# Reading a nanobody interface, substitution by substitution

The target is a glutaredoxin family protein from Thalassolituus.

Target sequence: MQRILILLIAAGAAYYVLNPSSSGTTPSAASGRVYIEPGAYRNVQVELYATDWCPYCKQARAFMDKEGISYIEYNVEQDVAALQRQKALLGEKYNPSKANVPFFVANGHTKKGYSEARFIKFLQIAAAAPK

Starting nanobody, numbered sequentially along the chain: QVQLVESGGGLVQAGGSLRLSCAASGSLSNIISMGWYRQAPGKQRELVAAIISKGGRIYADSVKGRFTISRDNAKNTVYLQMNSLKPGDTAVYYCNLERRDRGIDYEYWGQGTQVTVSS

Predicted complex (target, then binder):
Amino acid sequence: MQRILILLIAAGAAYYVLNPSSSGTTPSAASGRVYIEPGAYRNVQVELYATDWCPYCKQARAFMDKEGISYIEYNVEQDVAALQRQKALLGEKYNPSKANVPFFVANGHTKKGYSEARFIKFLQIAAAAPK
Amino acid sequence: QVQLVESGGGLVQAGGSLRLSCAASGSLSNIISMGWYRQAPGKQRELVAAIISKGGRIYADSVKGRFTISRDNAKNTVYLQMNSLKPGDTAVYYCNLERRDRGIDYEYWGQGTQVTVSS
């Protein structure tokens, strides 16, 4: 909601997305979006293992920024300790011949790879986990 | 070490119903979620519905009110009841299971079952 409000502030709209025209230009079938209660994962902090060049990492950052999801990012090409943690957390799923980013950790849960649908489910799993 | 076998796909007229089943076997301790994704030609795979073991059920907006996910825990089987089917529901439907083993989350996929909704 806050990321949408940023667009409204730039447009000077009266209340939340007055520019629903811009949000409403996307047909309902465009993404098959899973609707989640605003603020459902405000208390979930995501650890993002990424590189600067990774296109799906860019998509994940954009989504988390838009939805106001708290995250800490580690660059696995520049941070040897982060790379070693990623390898340990992926275990046998680590593929030395392929990119292993983006990789996410939240509340003890892990996810390799990004699509919006899979990431929303990951956030819901993390939000339901005991801390 | 987990196998997922989907069944129940097929051809149906718009407005009709289908029920998909997915039976899980293998190493099934600590299941985190079971659910369904779908992929139409030329499109990205999208979530349809899921049951999170420590949470509720999730539905894509496009299927809410028409599709119902359920699980038989004794059989480790998840079902997708699809009512009021539309041509836009045509896709390959994939069963998905996530489980935790020794601190690592694992994701497993079925082979997919075709659902075709004719107008």
């Amino acid at each position: 909601m806050q990321r949408i409000l940023i667009l409204l502030i730039a447009a000077g709209a009266a209340y939340y997305v007055l520019n629903p025209s811009s949000s409403g230009t996307t047909p309902s079938a465009a993404s098959g979006r899973v609707y989640i209660e605003p603020g459902a994962y405000r208390n979930v902090q995501v650890e993002l293992y990424a590189t600067d060049w990774c296109p799906y990492c860019k998509q994940a950052r954009a989504f988390m920024d838009k939805e106001g999801i708290s995250y800490i990012e580690y660059n696995v090409e520049q941070d040897v300790a982060a790379l070693q943690r990623q390898k340990a957390l992926l275990g046998e799923k680590y593929n030395p011949s392929k990119a292993n980013v983006p990789f996410f950790v939240a509340n003890g849960h892990t996810k390799k790879g990004y699509s919006e649908a899979r990431f929303i489910k990951f956030l819901q799993i993390a939000a339901a986990a005991p801390k | 070490q987990v196998q997922l076998v989907e069944s129940g796909g097929g051809l149906v007229q718009a407005g009709g119903s289908l029920r998909l089943s997915c039976a899980a076997s293998g190493s099934l301790s600590n299941i985190i979620s079971m659910g369904w994704y779908r992929q139409a030609p030329g499109k990205q795979r999208e979530l349809v519905a899921a049951i999170i073991s420590k949470g509720g059920r999730i539905y894509a907006d496009s299927v809410k009110g028409r599709f119902t996910i359920s699980r038989d825990n004794a059989k480790n089987t998840v079902y997708l009841q699809m009512n009021s089917l539309k041509p836009g529901d045509t896709a390959v439907y994939y069963c998905n299971l996530e489980r935790r083993d020794r601190g690592i989350d694992y994701e497993y996929w079925g082979q997919g079952t075709q659902v075709t909704v004719s107008s």

All structures and binding effects described here are computed predictions rather than measurements.

## Arg57Ile

Does Arg57Ile hurt the nanobody's binding? No, predicted binding is essentially unchanged. Arg57, in CDR2, has no lasting contact with the target. In a shifted pose, isoleucine rests against target Arg33 and Tyr35, and its backbone hydrogen-bonds to those of Val34 and Ile36. These additions bring no clear benefit, so the starting design remains the parent sequence.

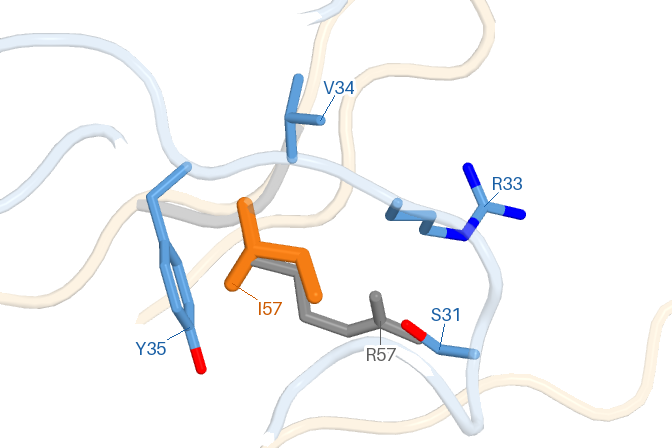
Arg57Ile beside target Arg33, Val34 and Tyr35, with the old side chain gray, the new one orange and target residues blue. These views use one predicted model apiece and draw its polar contacts as dashes; the text counts only contacts that most of the models share.

## Tyr106Asp

Is the Tyr106Asp variant a weaker or stronger partner for the target? Much stronger, the prediction suggests. Tyr106, in CDR3, hydrogen-bonds to target Glu92 and lies against Lys93. Aspartate instead forms a salt bridge with that lysine, and the charge pairing plausibly drives the gain.

The pose also moves. Nanobody Ile104 now meets target Leu90 and Lys93, and nanobody Asp61 bonds to the backbone of target Tyr35, while nanobody Asp105 loses its backbone bond to Lys93. This variant becomes the parent sequence.

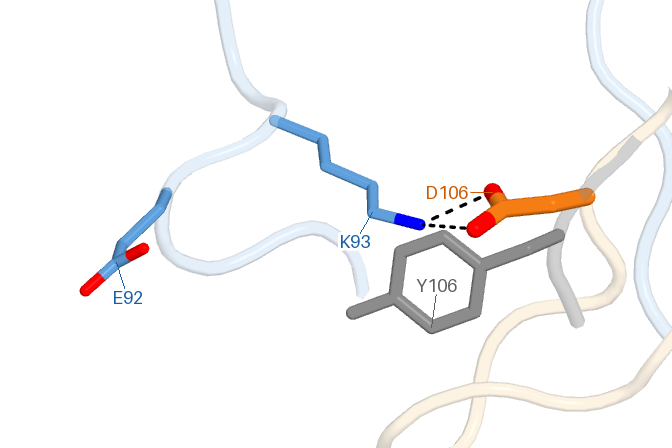
Tyr106Asp with target Glu92 and Lys93.

## Glu107Asp

Does Glu107Asp leave binding intact? No, it severely impairs predicted binding. Both acids at this CDR3 position form salt bridges with target Lys111 and Arg118, so those contacts alone do not explain the loss. Aspartate is one carbon shorter, and keeping the bridges may pull the nanobody out of place: the pose shifts, and contacts change at nanobody Tyr37, Ile52, Ile58 and Tyr59. Glu107 stays.

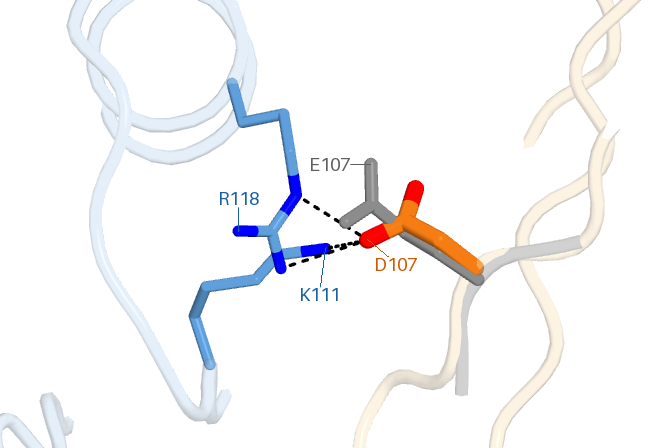
Glu107Asp with target Lys111 and Arg118.

## Ile104Trp

Does Ile104Trp strengthen the nanobody's hold on the target? No, modelled binding gets much weaker. Ile104, in CDR3, nestles among target Leu89, Leu90, Lys93, Phe103 and Thr110. Tryptophan retains only Leu90 and Lys93, and nanobody Ile58 and Asp61 lose contacts too. The broad, rigid ring probably cannot settle into a greasy patch that suits a compact side chain. Isoleucine is kept.

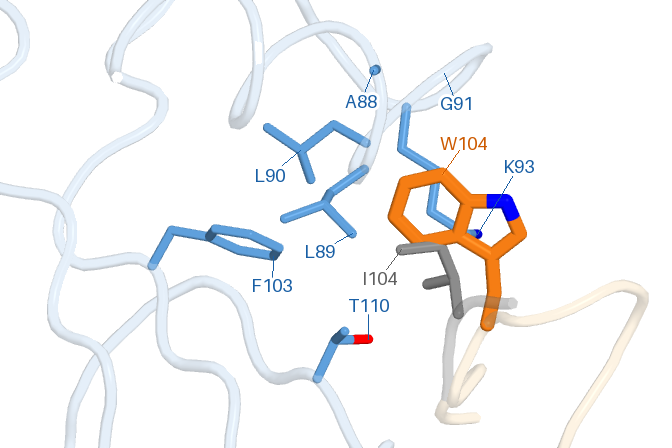
Ile104Trp among target Leu89, Leu90, Lys93, Phe103 and Thr110.

## Ile32Leu

Does the Ile32Leu variant bind more tightly or more loosely than the parent sequence? More loosely, by prediction. Either side chain at this CDR1 position touches target His109 and Ile125. With leucine, however, the pose shifts, parting nanobody Ile58 from target Val34 and nanobody Ile104 from target Phe103. The two isomers branch at different carbons, which may be enough to alter how the nanobody sits. Ile32 remains.

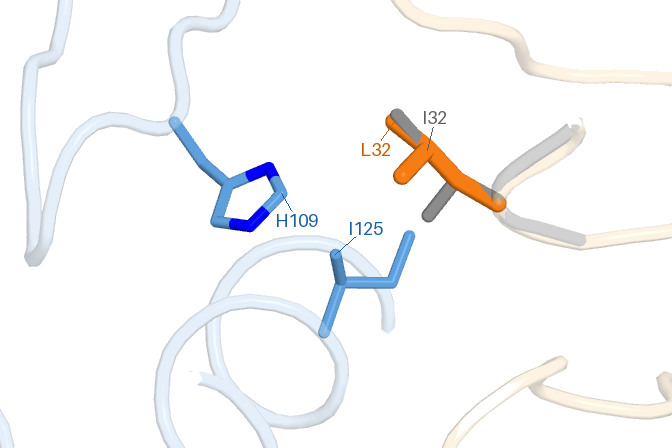
Ile32Leu against target His109 and Ile125.

## Glu107Pro

How does Glu107Pro rate as a change to binding? Very harmful, going by the prediction. Proline cannot replace glutamate's salt bridges to target Lys111 and Arg118, and it restricts the backbone. Either effect could matter, but the variant yields no reliable binding pose to inspect. It is set aside.

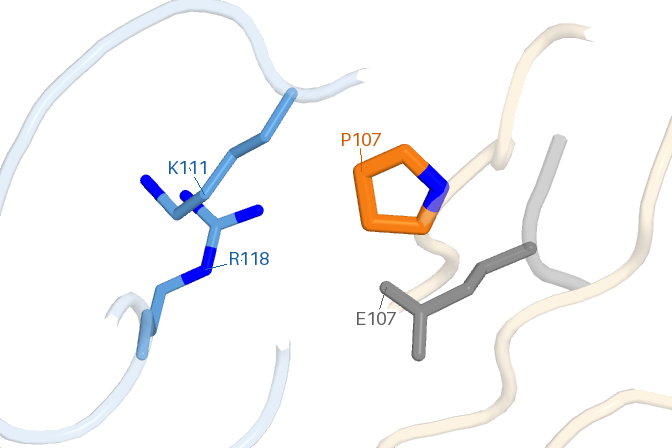
Glu107Pro with target Lys111 and Arg118.

## Lys54Tyr

Does Lys54Tyr hurt binding? No, it is predicted to help. Lys54, in CDR2, only grazes target Ala128 and Pro130. Tyrosine lies against His109, Ala128, Ala129 and Pro130, and hydrogen-bonds to His109. A flat ring with a polar tip seems well suited to this largely nonpolar spot at the end of a target helix.

Elsewhere, framework residues Tyr37 and Trp109 gain contact with target Lys121 and Arg118, respectively, while nanobody Ile58 leaves Lys121. The parent sequence now carries Lys54Tyr/Tyr106Asp.

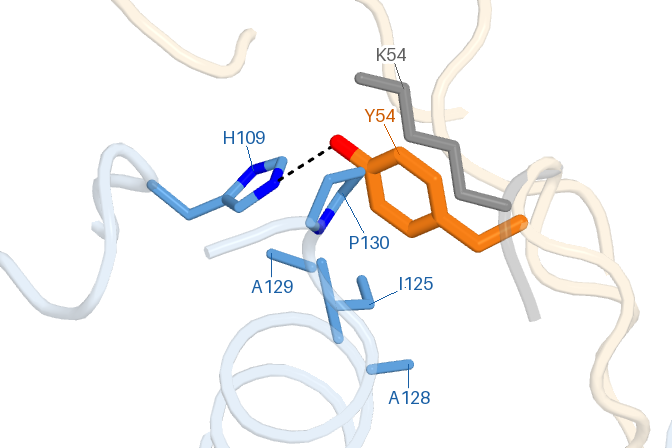
Lys54Tyr with target His109, Ile125, Ala128, Ala129 and Pro130.

## Ser33Thr

Is Ser33Thr a weaker or stronger partner for the target? Weaker, it appears from the model. Threonine preserves this CDR1 serine's hydrogen bond to target Lys121 and adds packing against Lys121 and Ile125. Yet the pose shifts, and although nanobody Ile104 gains target Leu89, nanobody Tyr37, Ile52 and Trp109 lose their respective contacts with target Ala117, Ile125 and Arg118. The extra methyl may act as a wedge against this helix. Serine stays.

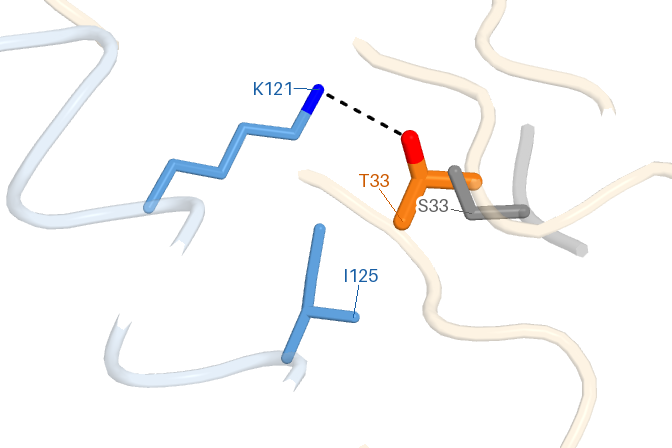
Ser33Thr beside target Lys121 and Ile125.

## Glu107Trp

Does Glu107Trp leave binding intact? No, predicted binding suffers badly, and no trustworthy pose emerges. A bulky neutral ring replaces the acid that pairs with target Lys111 and Arg118. Taken with the aspartate and proline variants, this suggests that the position needs both negative charge and glutamate's reach. The parent sequence is unchanged.

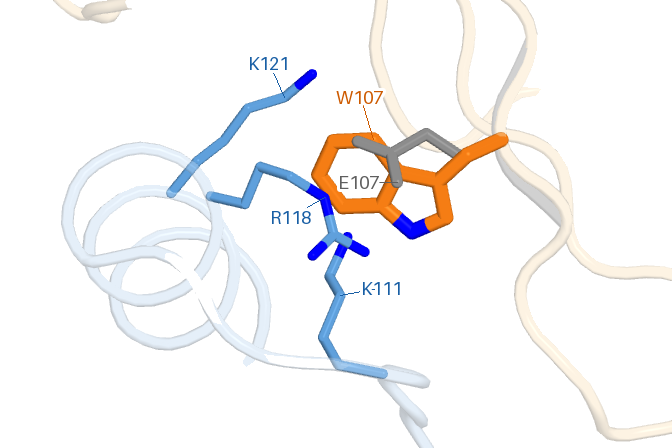
Glu107Trp overlaid on the parent pose near target Lys111, Arg118 and Lys121.

## Glu98Gln

Does Glu98Gln strengthen the nanobody's grip? No, it is expected to weaken it greatly. Glu98, in CDR3, forms salt bridges with target Lys111 and Lys121. Glutamine has nearly the same shape but no charge, and the model cannot place this variant with confidence. Charge therefore looks essential between these lysines, and glutamate is retained.

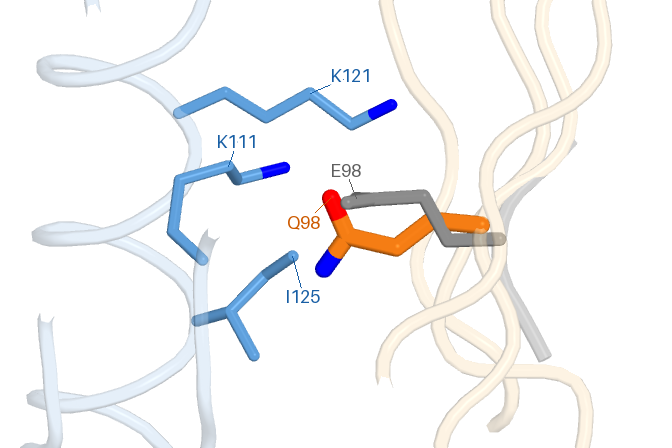
Glu98Gln overlaid on the parent pose near target Lys111, Lys121 and Ile125.

## Asn96Glu

Does Asn96Glu bind more tightly or more loosely than the parent sequence? Neither; it is predicted to bind about as well. At the base of CDR3, a hydrogen bond to target Lys121 becomes a salt bridge, while nanobody Asp101 and Glu107 lose packing against target Lys93 and Arg118, respectively. Lys121 already pairs with nanobody Glu98, so another acid may add little. Asn96 stays.

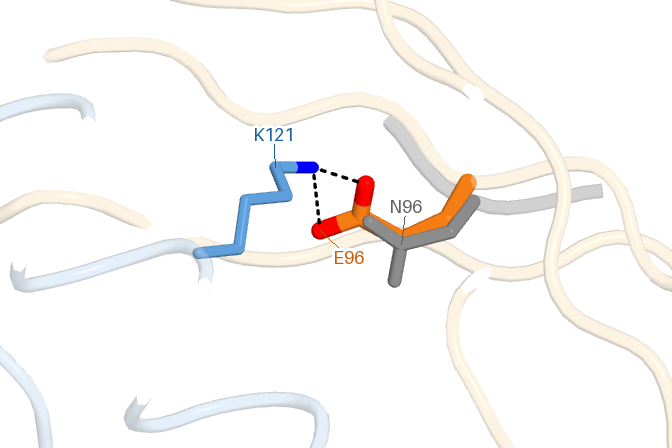
Asn96Glu with target Lys121.

## Asp101Lys

What is the verdict on Asp101Lys? Harmful to binding, the model indicates. Asp101, in CDR3, lies against target Lys93 and forms a salt bridge with it, whereas lysine finds no lasting partner. Nanobody Ile104 also loses target Phe103. Nanobody Arg102 no longer sits near the like charge of Lys93, but that relief apparently cannot repay the missing bridge. Aspartate is kept.

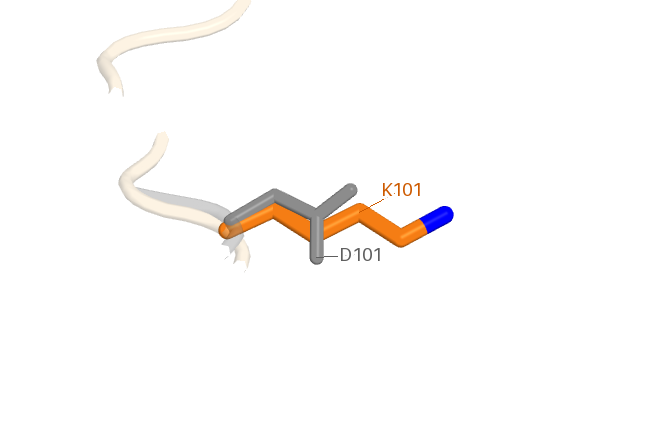
Asp101Lys, with no target residue close enough to be drawn.

## Arg100Leu/Gly103Arg/Asp105Gly

Does Arg100Leu/Gly103Arg/Asp105Gly hurt binding? Yes, predicted binding falls sharply. All three substitutions lie in CDR3. Arg100 hydrogen-bonds to the backbone of target Gly108, which leucine merely brushes. Gly103 grazes target Thr110, and arginine there makes only glancing contact with Gly108 and Thr110. Asp105 packs against and hydrogen-bonds to target His109 and Thr110, but glycine keeps only a backbone bond to Thr110.

The pose shifts, adding some contacts but breaking the salt bridges from nanobody Asp101 to target Lys93 and from nanobody Arg102 to target Glu92. Dismantling this polar network probably explains the loss, though no single substitution can be blamed. None is carried forward.

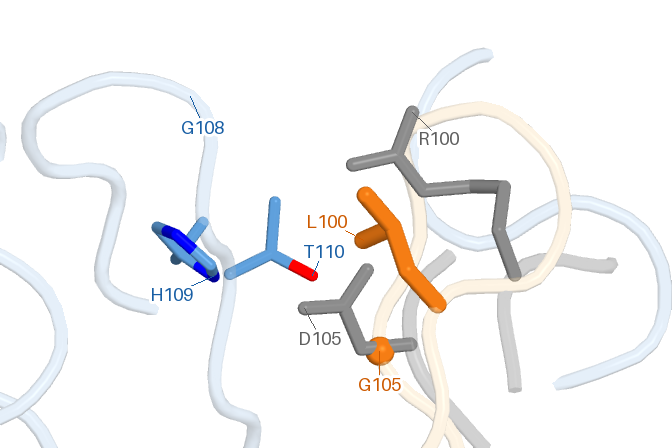
Arg100Leu and Asp105Gly with target Gly108, His109 and Thr110.

## Glu98Ala

Is the Glu98Ala variant a weaker or stronger partner? Far weaker, by prediction, with no dependable pose. Alanine has neither the charge nor the length to bridge target Lys111 and Lys121. Since glutamine also fares badly, the missing charge is the simplest shared explanation. Glu98 stays.

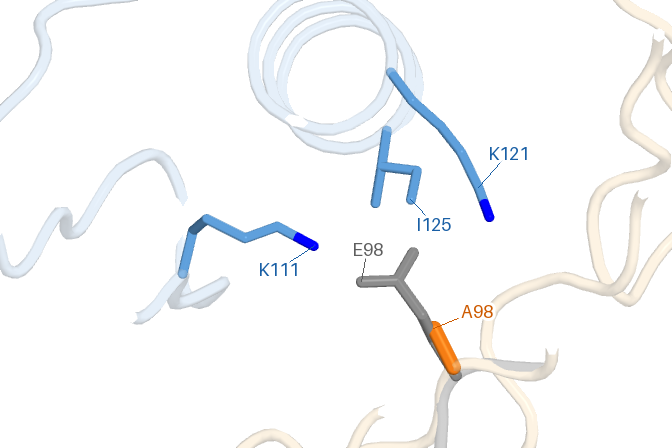
Glu98Ala overlaid on the parent pose near target Lys111, Lys121 and Ile125.

## Gly55Asp/Arg57Ile/Arg102Gly

Does Gly55Asp/Arg57Ile/Arg102Gly leave binding intact? Yes, and it improves predicted binding. In CDR2, neither Gly55 nor Arg57 has a lasting target contact. In the shifted pose, Asp55 makes a backbone-to-backbone hydrogen bond with target Val34, while Ile57 again pairs its backbone with Val34 and Ile36 and rests on Arg33 and Tyr35. In CDR3, Arg102Gly gives up a salt bridge to target Glu92 but removes a positive charge near Lys93.

Nanobody Ile51, Ile104 and Asp106 also gain packing against target Arg33, Leu89 and Lys93, respectively. Backbone pairing and reduced repulsion may both contribute. Arg57Ile alone made little difference in the starting design and the other two are untested separately, so the credit belongs to the set, which is carried forward.

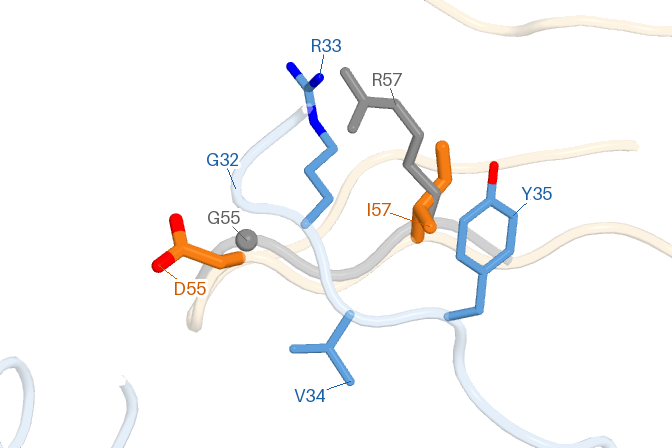
Gly55Asp and Arg57Ile along target Gly32, Arg33, Val34 and Tyr35.

## What this target wants from a binder

The best design overall carries Lys54Tyr/Gly55Asp/Arg57Ile/Arg102Gly/Tyr106Asp. It is predicted to bind far better than the start, with a confidently modelled interface.

Final nanobody: QVQLVESGGGLVQAGGSLRLSCAASGSLSNIISMGWYRQAPGKQRELVAAIISYDGIIYADSVKGRFTISRDNAKNTVYLQMNSLKPGDTAVYYCNLERRDGGIDDEYWGQGTQVTVSS

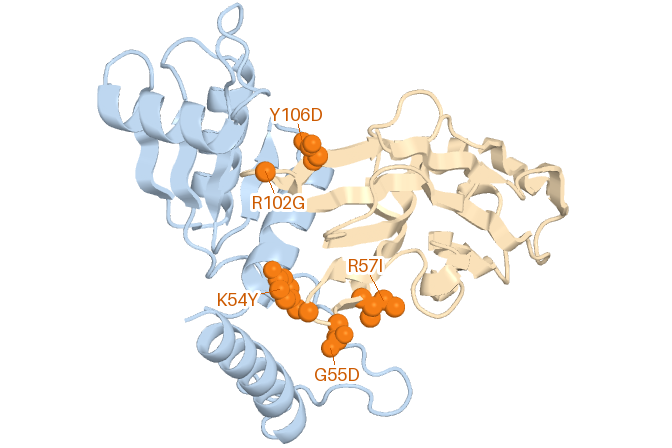
The whole final complex, with the target pale blue, the nanobody pale orange and side chains that differ from the start as orange spheres.

Above all, the predictions favor well-placed acids in CDR3. Nanobody Glu98 and Glu107 serve the target's basic cluster of Lys111, Arg118 and Lys121, while nanobody Asp101 and Asp106 pair with target Lys93. Nanobody Arg100 and Asp105 hydrogen-bond along target Gly108 to Thr110 and appear worth keeping, although they were only changed as part of a group.

Around these polar anchors, the predictions favor closely fitted side chains on the nanobody: isoleucine at 104 for the target's Leu89, Leu90 and Phe103 patch, isoleucine at 32 and a small serine at 33 beside the helix bearing Lys121 and Ile125, and tyrosine at 54 between target His109 and Pro130. Backbone pairing of CDR2 with target Val34 and Ile36 is favored in combination with Arg102Gly.

They argue against neutralizing Glu98, shortening or otherwise replacing Glu107, reversing the charge at 101, and adding bulk at 33 or 104. Even a conservative substitution that keeps its own contacts can shift the pose and weaken predicted binding.